The binder, a nanobody, covered a surface made mostly of loops on a glucosaminidase domain-containing protein from Treponema sp. All structures and binding outcomes described here were predicted by computation; none was measured in a laboratory.

Target sequence: MFDKGVCNESTLVAFFLQQNPTFPKQQITEIAKLYIKESNYEGINSDIAFAQMCLETGYLTFGNLVTPQMNNFCGLGAIDKDHPGESFESVQMGIRAHIQHLHAYSTPEDILIKNELIDNRYKWVKPRGKAQTIFELTKTWAMDSEYGNKIDRILNQMEFK

Starting binder: QVQLVESGGGLVQPGGSLRLSCAASGSTSELKIMGWYRQAPGKQRELVAHIRDFGSTYYADSVKGRFTISRDNAKNTVYLQMNSLKPEDTAVYYCNEPKVEPTGGPSRERIIGSSWGQGTQVTVSS

The two are predicted to dock like this:
């Protein structure tokens, strides 16, 4: 999870639109820019973060507890209909929270985030740095036994074909 | 074990205001979510509002703009300010603290139990 992402903005946008062709191109372009910018600033692989967003939101179709208006791209705090999860004031802040949450899983406690803390669930990730690879997100981030494999398949589609 | 004690209920005229309090005691080190449910006669208990430890709030549509939930983490107390009260707000109001666990991390959680207060009656009538 520590290598720099290899996909530029246009590659991310083209991939995303193959998966969700009716989504507004201008909107996904801005999201892709933000994922690259926010990920690189915190030392997080932007390809991994973007792939994870695609998996967690069903390519921004959402369709369950978290709604698009919440700007919650990784399911933070979602429980049930009475507790749909965290909301963020903007798309950028939602992406920043996602990157910070991924930072908590992938980065040792002595490496600090650089931006102001937006992820309200950051302090509950223990121990920090427990997921050094995407496969270690399996049964740490999500109980789905195929979670890391699902991210890996998305990465392969994004990066190599 | 968390114990919850509500206070502040009463009789009020339509358009009036009330402030409910809920004090938590016992095992209070991980009060991640606190909130209010209500139950009117002959109806099922329904969510009113909840607040997370960092202050994120959620409201039922029926009370948005009229009710405000807040929390004092130092006192382990949650408050419900109820303004512009209507007769349909008449119910027993229950404080709630769900015990949550991550389903694989803090990005998703599930409720594994709840603490409930005994309830406080709110009656809105002229």
């Amino acid at each position: 999870m520590f290598d720099k992402g290899v996909c530029n903005e246009s590659t991310l946008v083209a991939f995303f639109l193959q998966q969700n062709p009716t989504f507004p191109k201008q909107q996904i372009t801005e999201i892709a820019k933000l994922y690259i910018k926010e990920s690189n600033y915190e030392g997080i692989n932007s390809d991994i973060a973007f792939a994870q967003m695609c998996l967690e939101t069903g390519y921004l179709t959402f369709g369950n507890l978290v709604t698009p208006q919440m700007n919650n791209f990784c399911g933070l705090g979602a429980i049930d209909k009475d507790h749909p999860g965290e909301s963020f004031e903007s798309v950028q802040m939602g992406i920043r929270a996602h990157i910070q949450h991924l930072h908590a899983y992938s980065t040792p406690e002595d490496i600090l985030i650089k931006n102001e803390l937006i992820d309200n669930r950051y302090k509950w990730v223990k121990p920090r740095g427990k997921a050094q690879t995407i496969f270690e997100l399996t049964k740490t981030w999500a109980m789905d036994s195929e979670y890391g494999n699902k991210i890996d398949r998305i990465l392969n589609q994004m990066e190599f074909k | 074990q968390v114990q919850l004690v509500e206070s502040g209920g009463g009789l009020v005229q339509p358009g009036g205001s009330l402030r409910l309090s809920c004090a938590a005691s016992g095992s209070t080190s991980e009060l991640k979510i606190m909130g209010w449910y209500r139950q009117a006669p002959g109806k099922q208990r329904e969510l009113v509002a909840h607040i997370r430890d960092f202050g994120s709030t959620y409201y039922a549509d029926s009370v948005k703009g009229r009710f405000t939930i807040s929390r004092d983490n130092a006192k382990n107390t949650v408050y419900l300010q109820m303004n512009s009260l209507k007769p349909e707000d008449t119910a027993v109001y229950y404080c709630n603290e769900p015990k949550v666990e991550p389903t694989g991390g803090p990005s998703r959680e599930r409720i594994i139990g709840s603490s409930w207060g005994q309830g406080t009656q709110v009656t809105v009538s002229s």

Numbering runs sequentially along each chain, without an antibody scheme. A long target loop presented I79, H83, P84 and the acidic D82 and E86. Elsewhere, target R121 and K123 offered positive charge, while W124 and W141 offered aromatic faces. The binder reached this surface with all three CDR loops and part of its framework. Each mutant was compared with the baseline, the best design up to that point.

## Mutant 1

Predicted binding after D53Y, P98V and G104P was better than that of the starting design. In CDR3, P104 exchanged glycine's backbone hydrogen bonds to target T140 and W141 for packing against T140 and M143, while V98 only grazed target H83, as proline had. In CDR2, Y53 gave up a salt bridge to target K123. Binder L31 and F54 settled against target W124 as binder K32 left it. The new nonpolar contacts may have outweighed the polar losses, although no mutation was tested alone. All three entered the baseline.

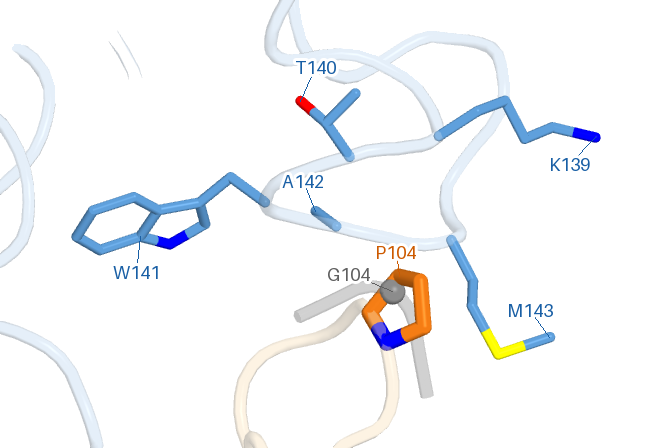
G104P is shown beside target K139 through M143, with the old side chain gray, the new one orange and target residues blue. Here and below, any dashes link polar atoms that lie close in one sampled model; the text follows the consensus of the predictions, so the two can differ.

## Mutant 2

For R52Y and E109W, computed binding was far lower. In the baseline, binder R52 paired with target E86, and binder E109 with target R121. Aromatic replacements removed both complementary charges, a plausible cause, but the mutant could not be placed reliably on the target.

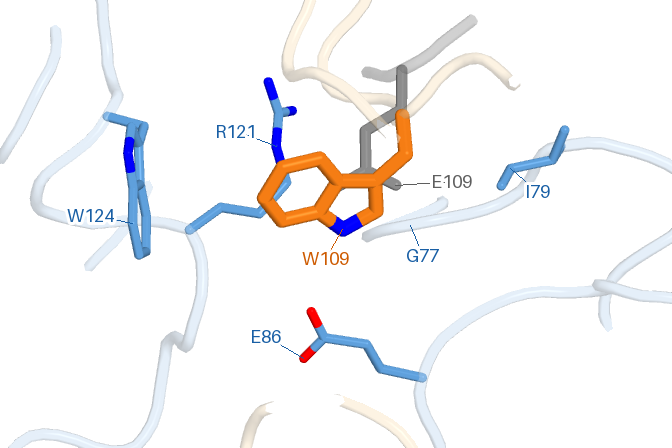
E109W is shown with target G77, I79, E86, R121 and W124.

## Mutant 3

With S56K, P104T and G105Y, the binder was expected to bind far less avidly. Its position was uncertain, leaving only the old contacts as clues. Binder S56 had hydrogen-bonded to target E86, P104 had rested on target T140 and M143, and G105 had made a backbone hydrogen bond with target W141. Lysine and tyrosine may have crowded sites suited to small residues.

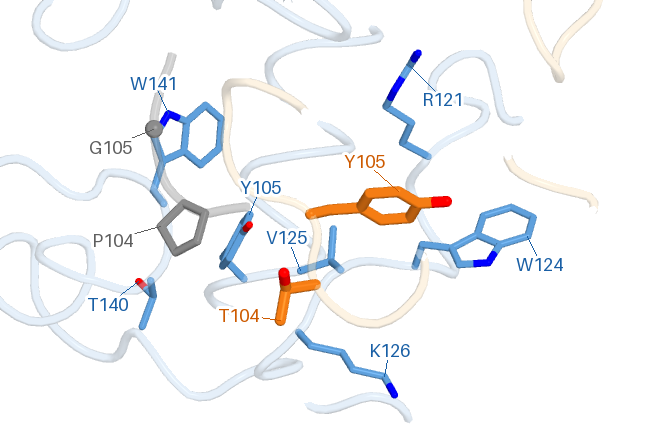
G105Y and P104T, laid onto the baseline's pose, are shown near target Y105, W124, T140 and W141.

## Mutant 4

Modelled binding after E30L, Y58F and E109D was worse than the baseline's. In CDR1, L30 lost glutamate's contact with target W124, and in CDR2, F58 lost tyrosine's contact with target P84. The shorter D109 kept the salt bridge to target R121 and packing on I79, but no longer lay against G77. Binder G105 also lost its backbone hydrogen bond, so several losses may have added up.

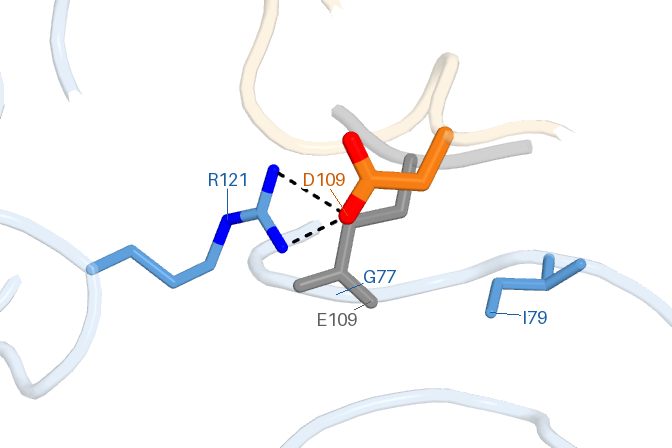
E109D is shown with target G77, I79 and R121.

## Mutant 5

For I33L, F54Y and S56N, predicted binding was far lower. Binder I33 had leaned on target H83, F54 had lain against target N120 and W124, and S56 had bonded to target E86. Each replacement was chemically modest, yet the combination yielded no dependable arrangement, leaving the cause unresolved.

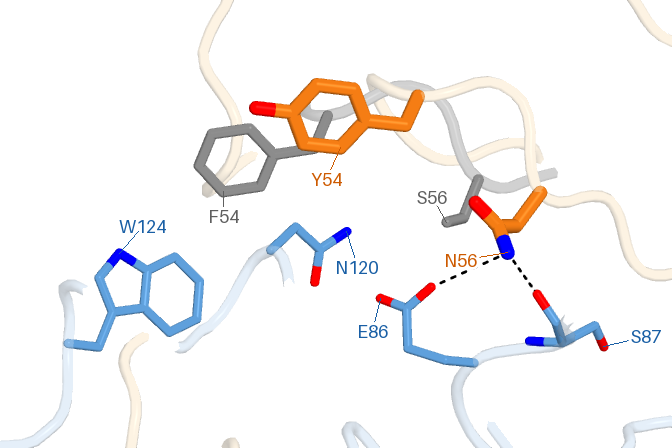
F54Y and S56N are shown with target E86, S87, N120 and W124.

## Mutant 6

With I33M, T103S and I111V, the binder was predicted to hold the target far less tightly. Binder T103 had no lasting partner, whereas I33 and I111 had packed against target H83 and I79, respectively. Flexible methionine and shorter valine may have fitted that loop poorly, though the modelled complex was too uncertain to tell.

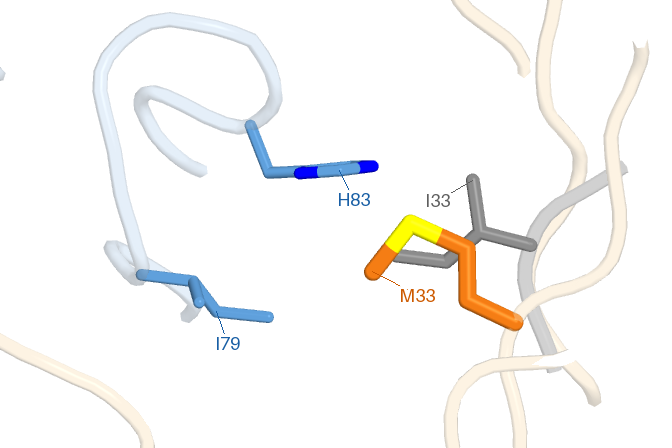
I33M is shown with target I79 and H83.

## Mutant 7

Computed binding after E30V and I33T was far worse than the baseline's. Binder V30 lost contact with target W124, and the smaller, more polar T33 only brushed target H83. Elsewhere, binder R52 lost its salt bridge to target E86, and binder E109 stopped packing against target R121. The disturbance thus appeared to spread beyond CDR1.

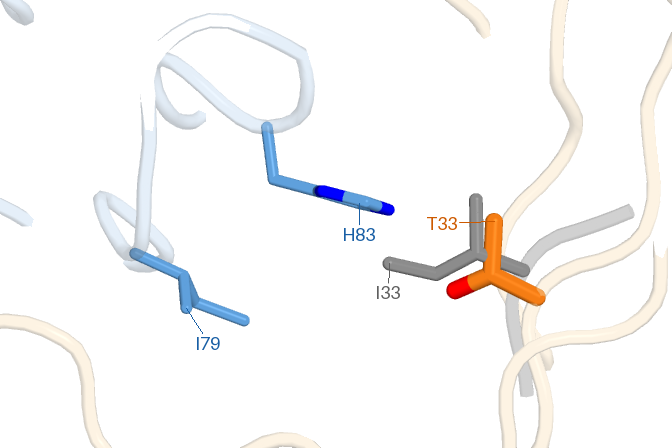
I33T is shown with target I79 and H83.

## Mutant 8

For I33T, F54S and Y58F, modelled binding was lower. Binder S54 left target W124, stayed against N120 and gained a hydrogen bond to E86, while binder F58 still met target P84. Again T33 scarcely reached target H83, and binder R52 lost its salt bridge. The repetition cast suspicion on I33T without isolating it.

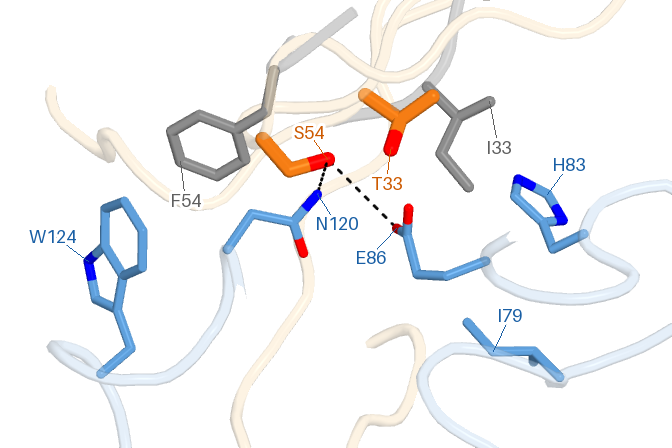
F54S and I33T are shown with target I79, H83, E86, N120 and W124.

## Mutant 9

With S56T, E109D and I111V, the binder was expected to bind less avidly. Binder T56 kept the hydrogen bond to target E86 and added packing on E86 and S87. Binder D109 retained the salt bridge to target R121 and gained a backbone hydrogen bond with A78, but no longer packed on R121. Binder V111 still met target I79, while binder F54 left target W124. These mixed changes did not clearly explain the decline.

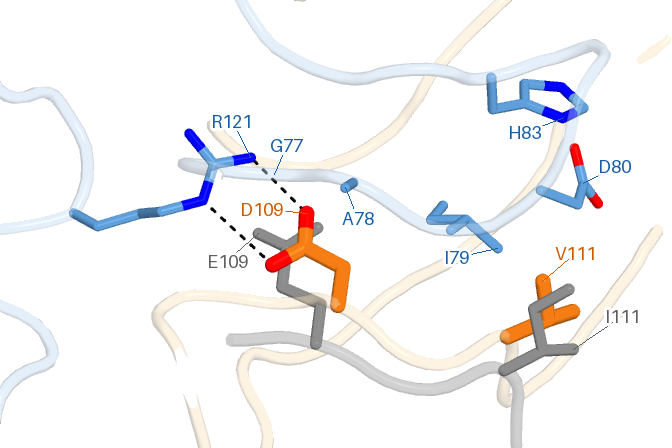
E109D and I111V are shown near target G77, A78, I79 and R121.

## Mutant 10

Predicted binding after F54G and P104G was better than the baseline's. Without its ring, binder position 54 left target W124 and only skimmed N120, but binder Y53 now packed on N120, and binder R52 on target G85 and E86. The restored G104 traded packing on target T140 and M143 for a backbone hydrogen bond to target Y105. Glycine's small size and flexibility may have let both loops settle differently. Both mutations were carried forward, showing that proline at 104 was dispensable.

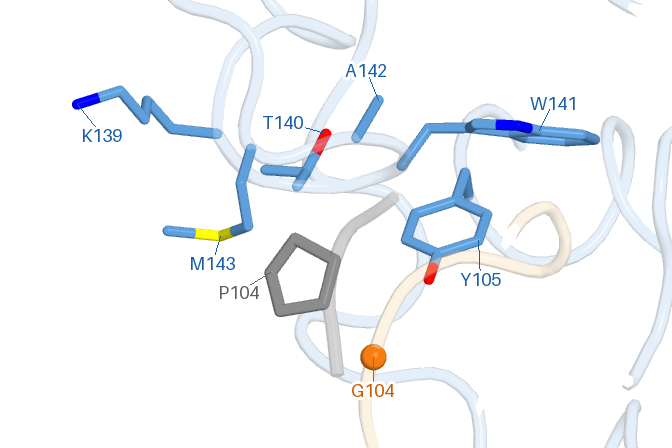
P104G is shown with target Y105 and K139 through M143.

## Mutant 11

For L31F and V98R, computed binding was far lower than the new baseline's. Binder L31 had rested on target W124, and V98 had lain at the edge of target H83. A bulky ring or a long charged chain may have been hard to accommodate, but no trustworthy placement emerged to confirm this.

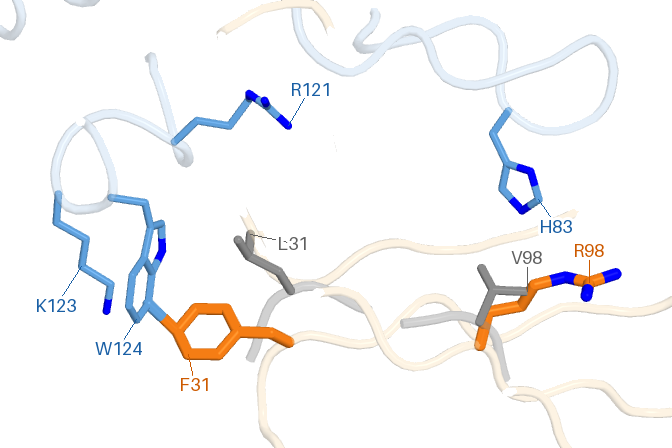
L31F and V98R are shown with target H83, R121, K123 and W124.

## Mutant 12

With E30A, S56R and I111M, the binder was predicted to bind far less avidly. Binder R56 replaced serine's hydrogen bond to target E86 with a salt bridge, and also reached target F88 and the I118 backbone. Binder M111 stayed on target I79. However, A30 lost glutamate's salt bridge to target K123 and packing on W124, and binder G104 lost its bond to target Y105. Arginine's new contacts evidently did not offset the combination's costs.

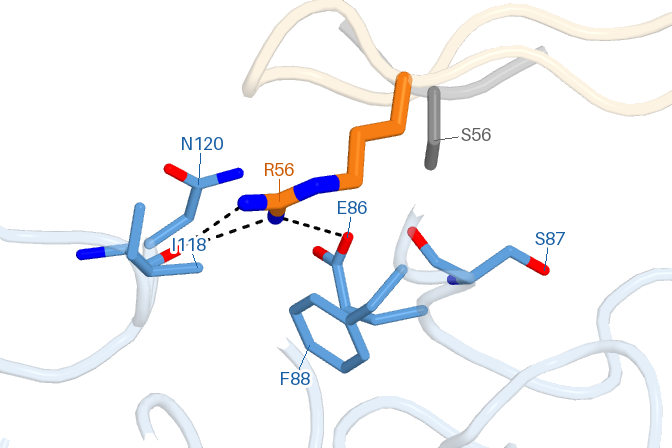
S56R is shown with target E86, S87, F88, I118 and N120.

## Mutant 13

Modelled binding after L31I and T103V was worse than the baseline's. Binder I31 still lay against target W124, but V103 lost threonine's contact with target K126. Binder V100 gained packing on target I79, while G104 lost its bond to target Y105. CDR3 may have shifted unfavorably, although isoleucine's different branching could also have mattered.

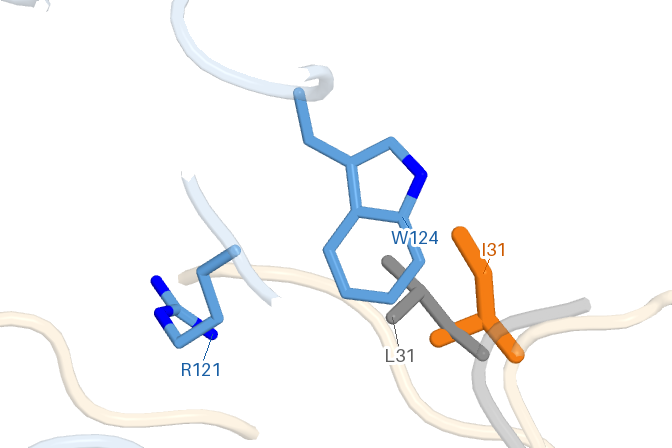
L31I is shown with target R121 and W124.

## Mutant 14

For K32N, Y53N and E101D, predicted binding was higher. Binder position 32 had no stable partner before or after, N53 only grazed target N120 where tyrosine had packed on N120 and R121, and D101 lost a faint contact with target R121. Binder L31 gained packing on target R121, and binder S56 on target E86. Meanwhile, binder E30 and H50 stopped packing on target W124 and H83, and G104 again lost its bond to target Y105, which was therefore not essential. The contacts did not readily explain the gain. All three mutations joined the baseline.

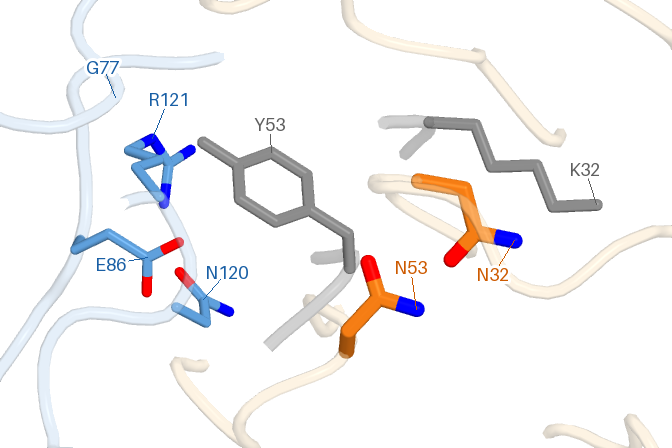
Y53N and K32N are shown with target G77, E86, N120 and R121.

## Mutant 15

With Y58F, T103G and G105Q, the binder was expected to hold the target less tightly. Binder F58 stayed on target P84, G103 lost a glancing contact with target W124, and Q105 packed against target W141, A142 and M143, where glycine had made little contact. Yet binder Y37, S107 and E109 lost hydrogen bonds to target D82, G75 and G77, respectively. The added bulk may have displaced these polar anchors, and the baseline stood.

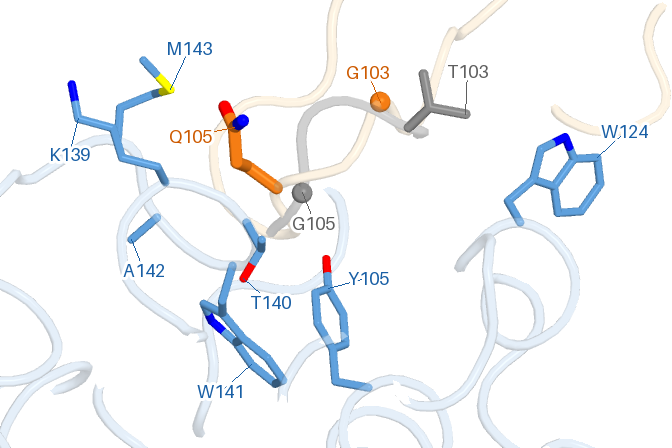
G105Q and T103G are shown near target Y105, W124, W141, A142 and M143.

## What the predictions favored

Mutant 14 was the best design overall, with a confidently modelled interface and far better predicted binding than the start. Its net mutations were K32N, D53N, F54G, P98V and E101D.

Final binder: QVQLVESGGGLVQPGGSLRLSCAASGSTSELNIMGWYRQAPGKQRELVAHIRNGGSTYYADSVKGRFTISRDNAKNTVYLQMNSLKPEDTAVYYCNEVKVDPTGGPSRERIIGSSWGQGTQVTVSS

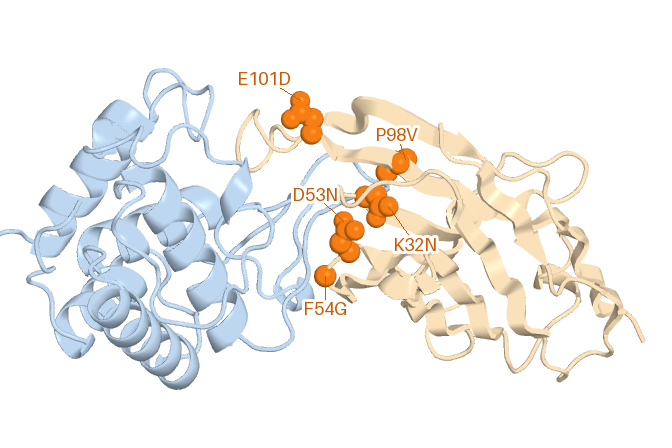
The final complex is shown with the target pale blue, the binder pale orange and side chains that differ from the start as orange spheres.

Because mutations always came in groups, preferences at single positions remained inferences. The predictions favored complementary charges, with binder R52 facing target E86 and a full-length glutamate at 109 facing target R121. They also favored isoleucines at 33 and 111 against target H83 and I79, leucine at 31 near target R121, a small serine at 56 bonding to target E86, and tyrosine at 58 on target P84. Binder Y37, L47 and H50 held target D82, while binder P106, S107 and R108 met target W141, G75 and M143, although none of these six was varied.

Small, neutral residues suited binder positions 53 and 54, and glycine remained at 104 and 105. The combinations to avoid were those that removed the paired charges, shortened E109, replaced E30, reshaped the aliphatic contacts, or enlarged positions 56 and 105, even when the larger side chains made new contacts.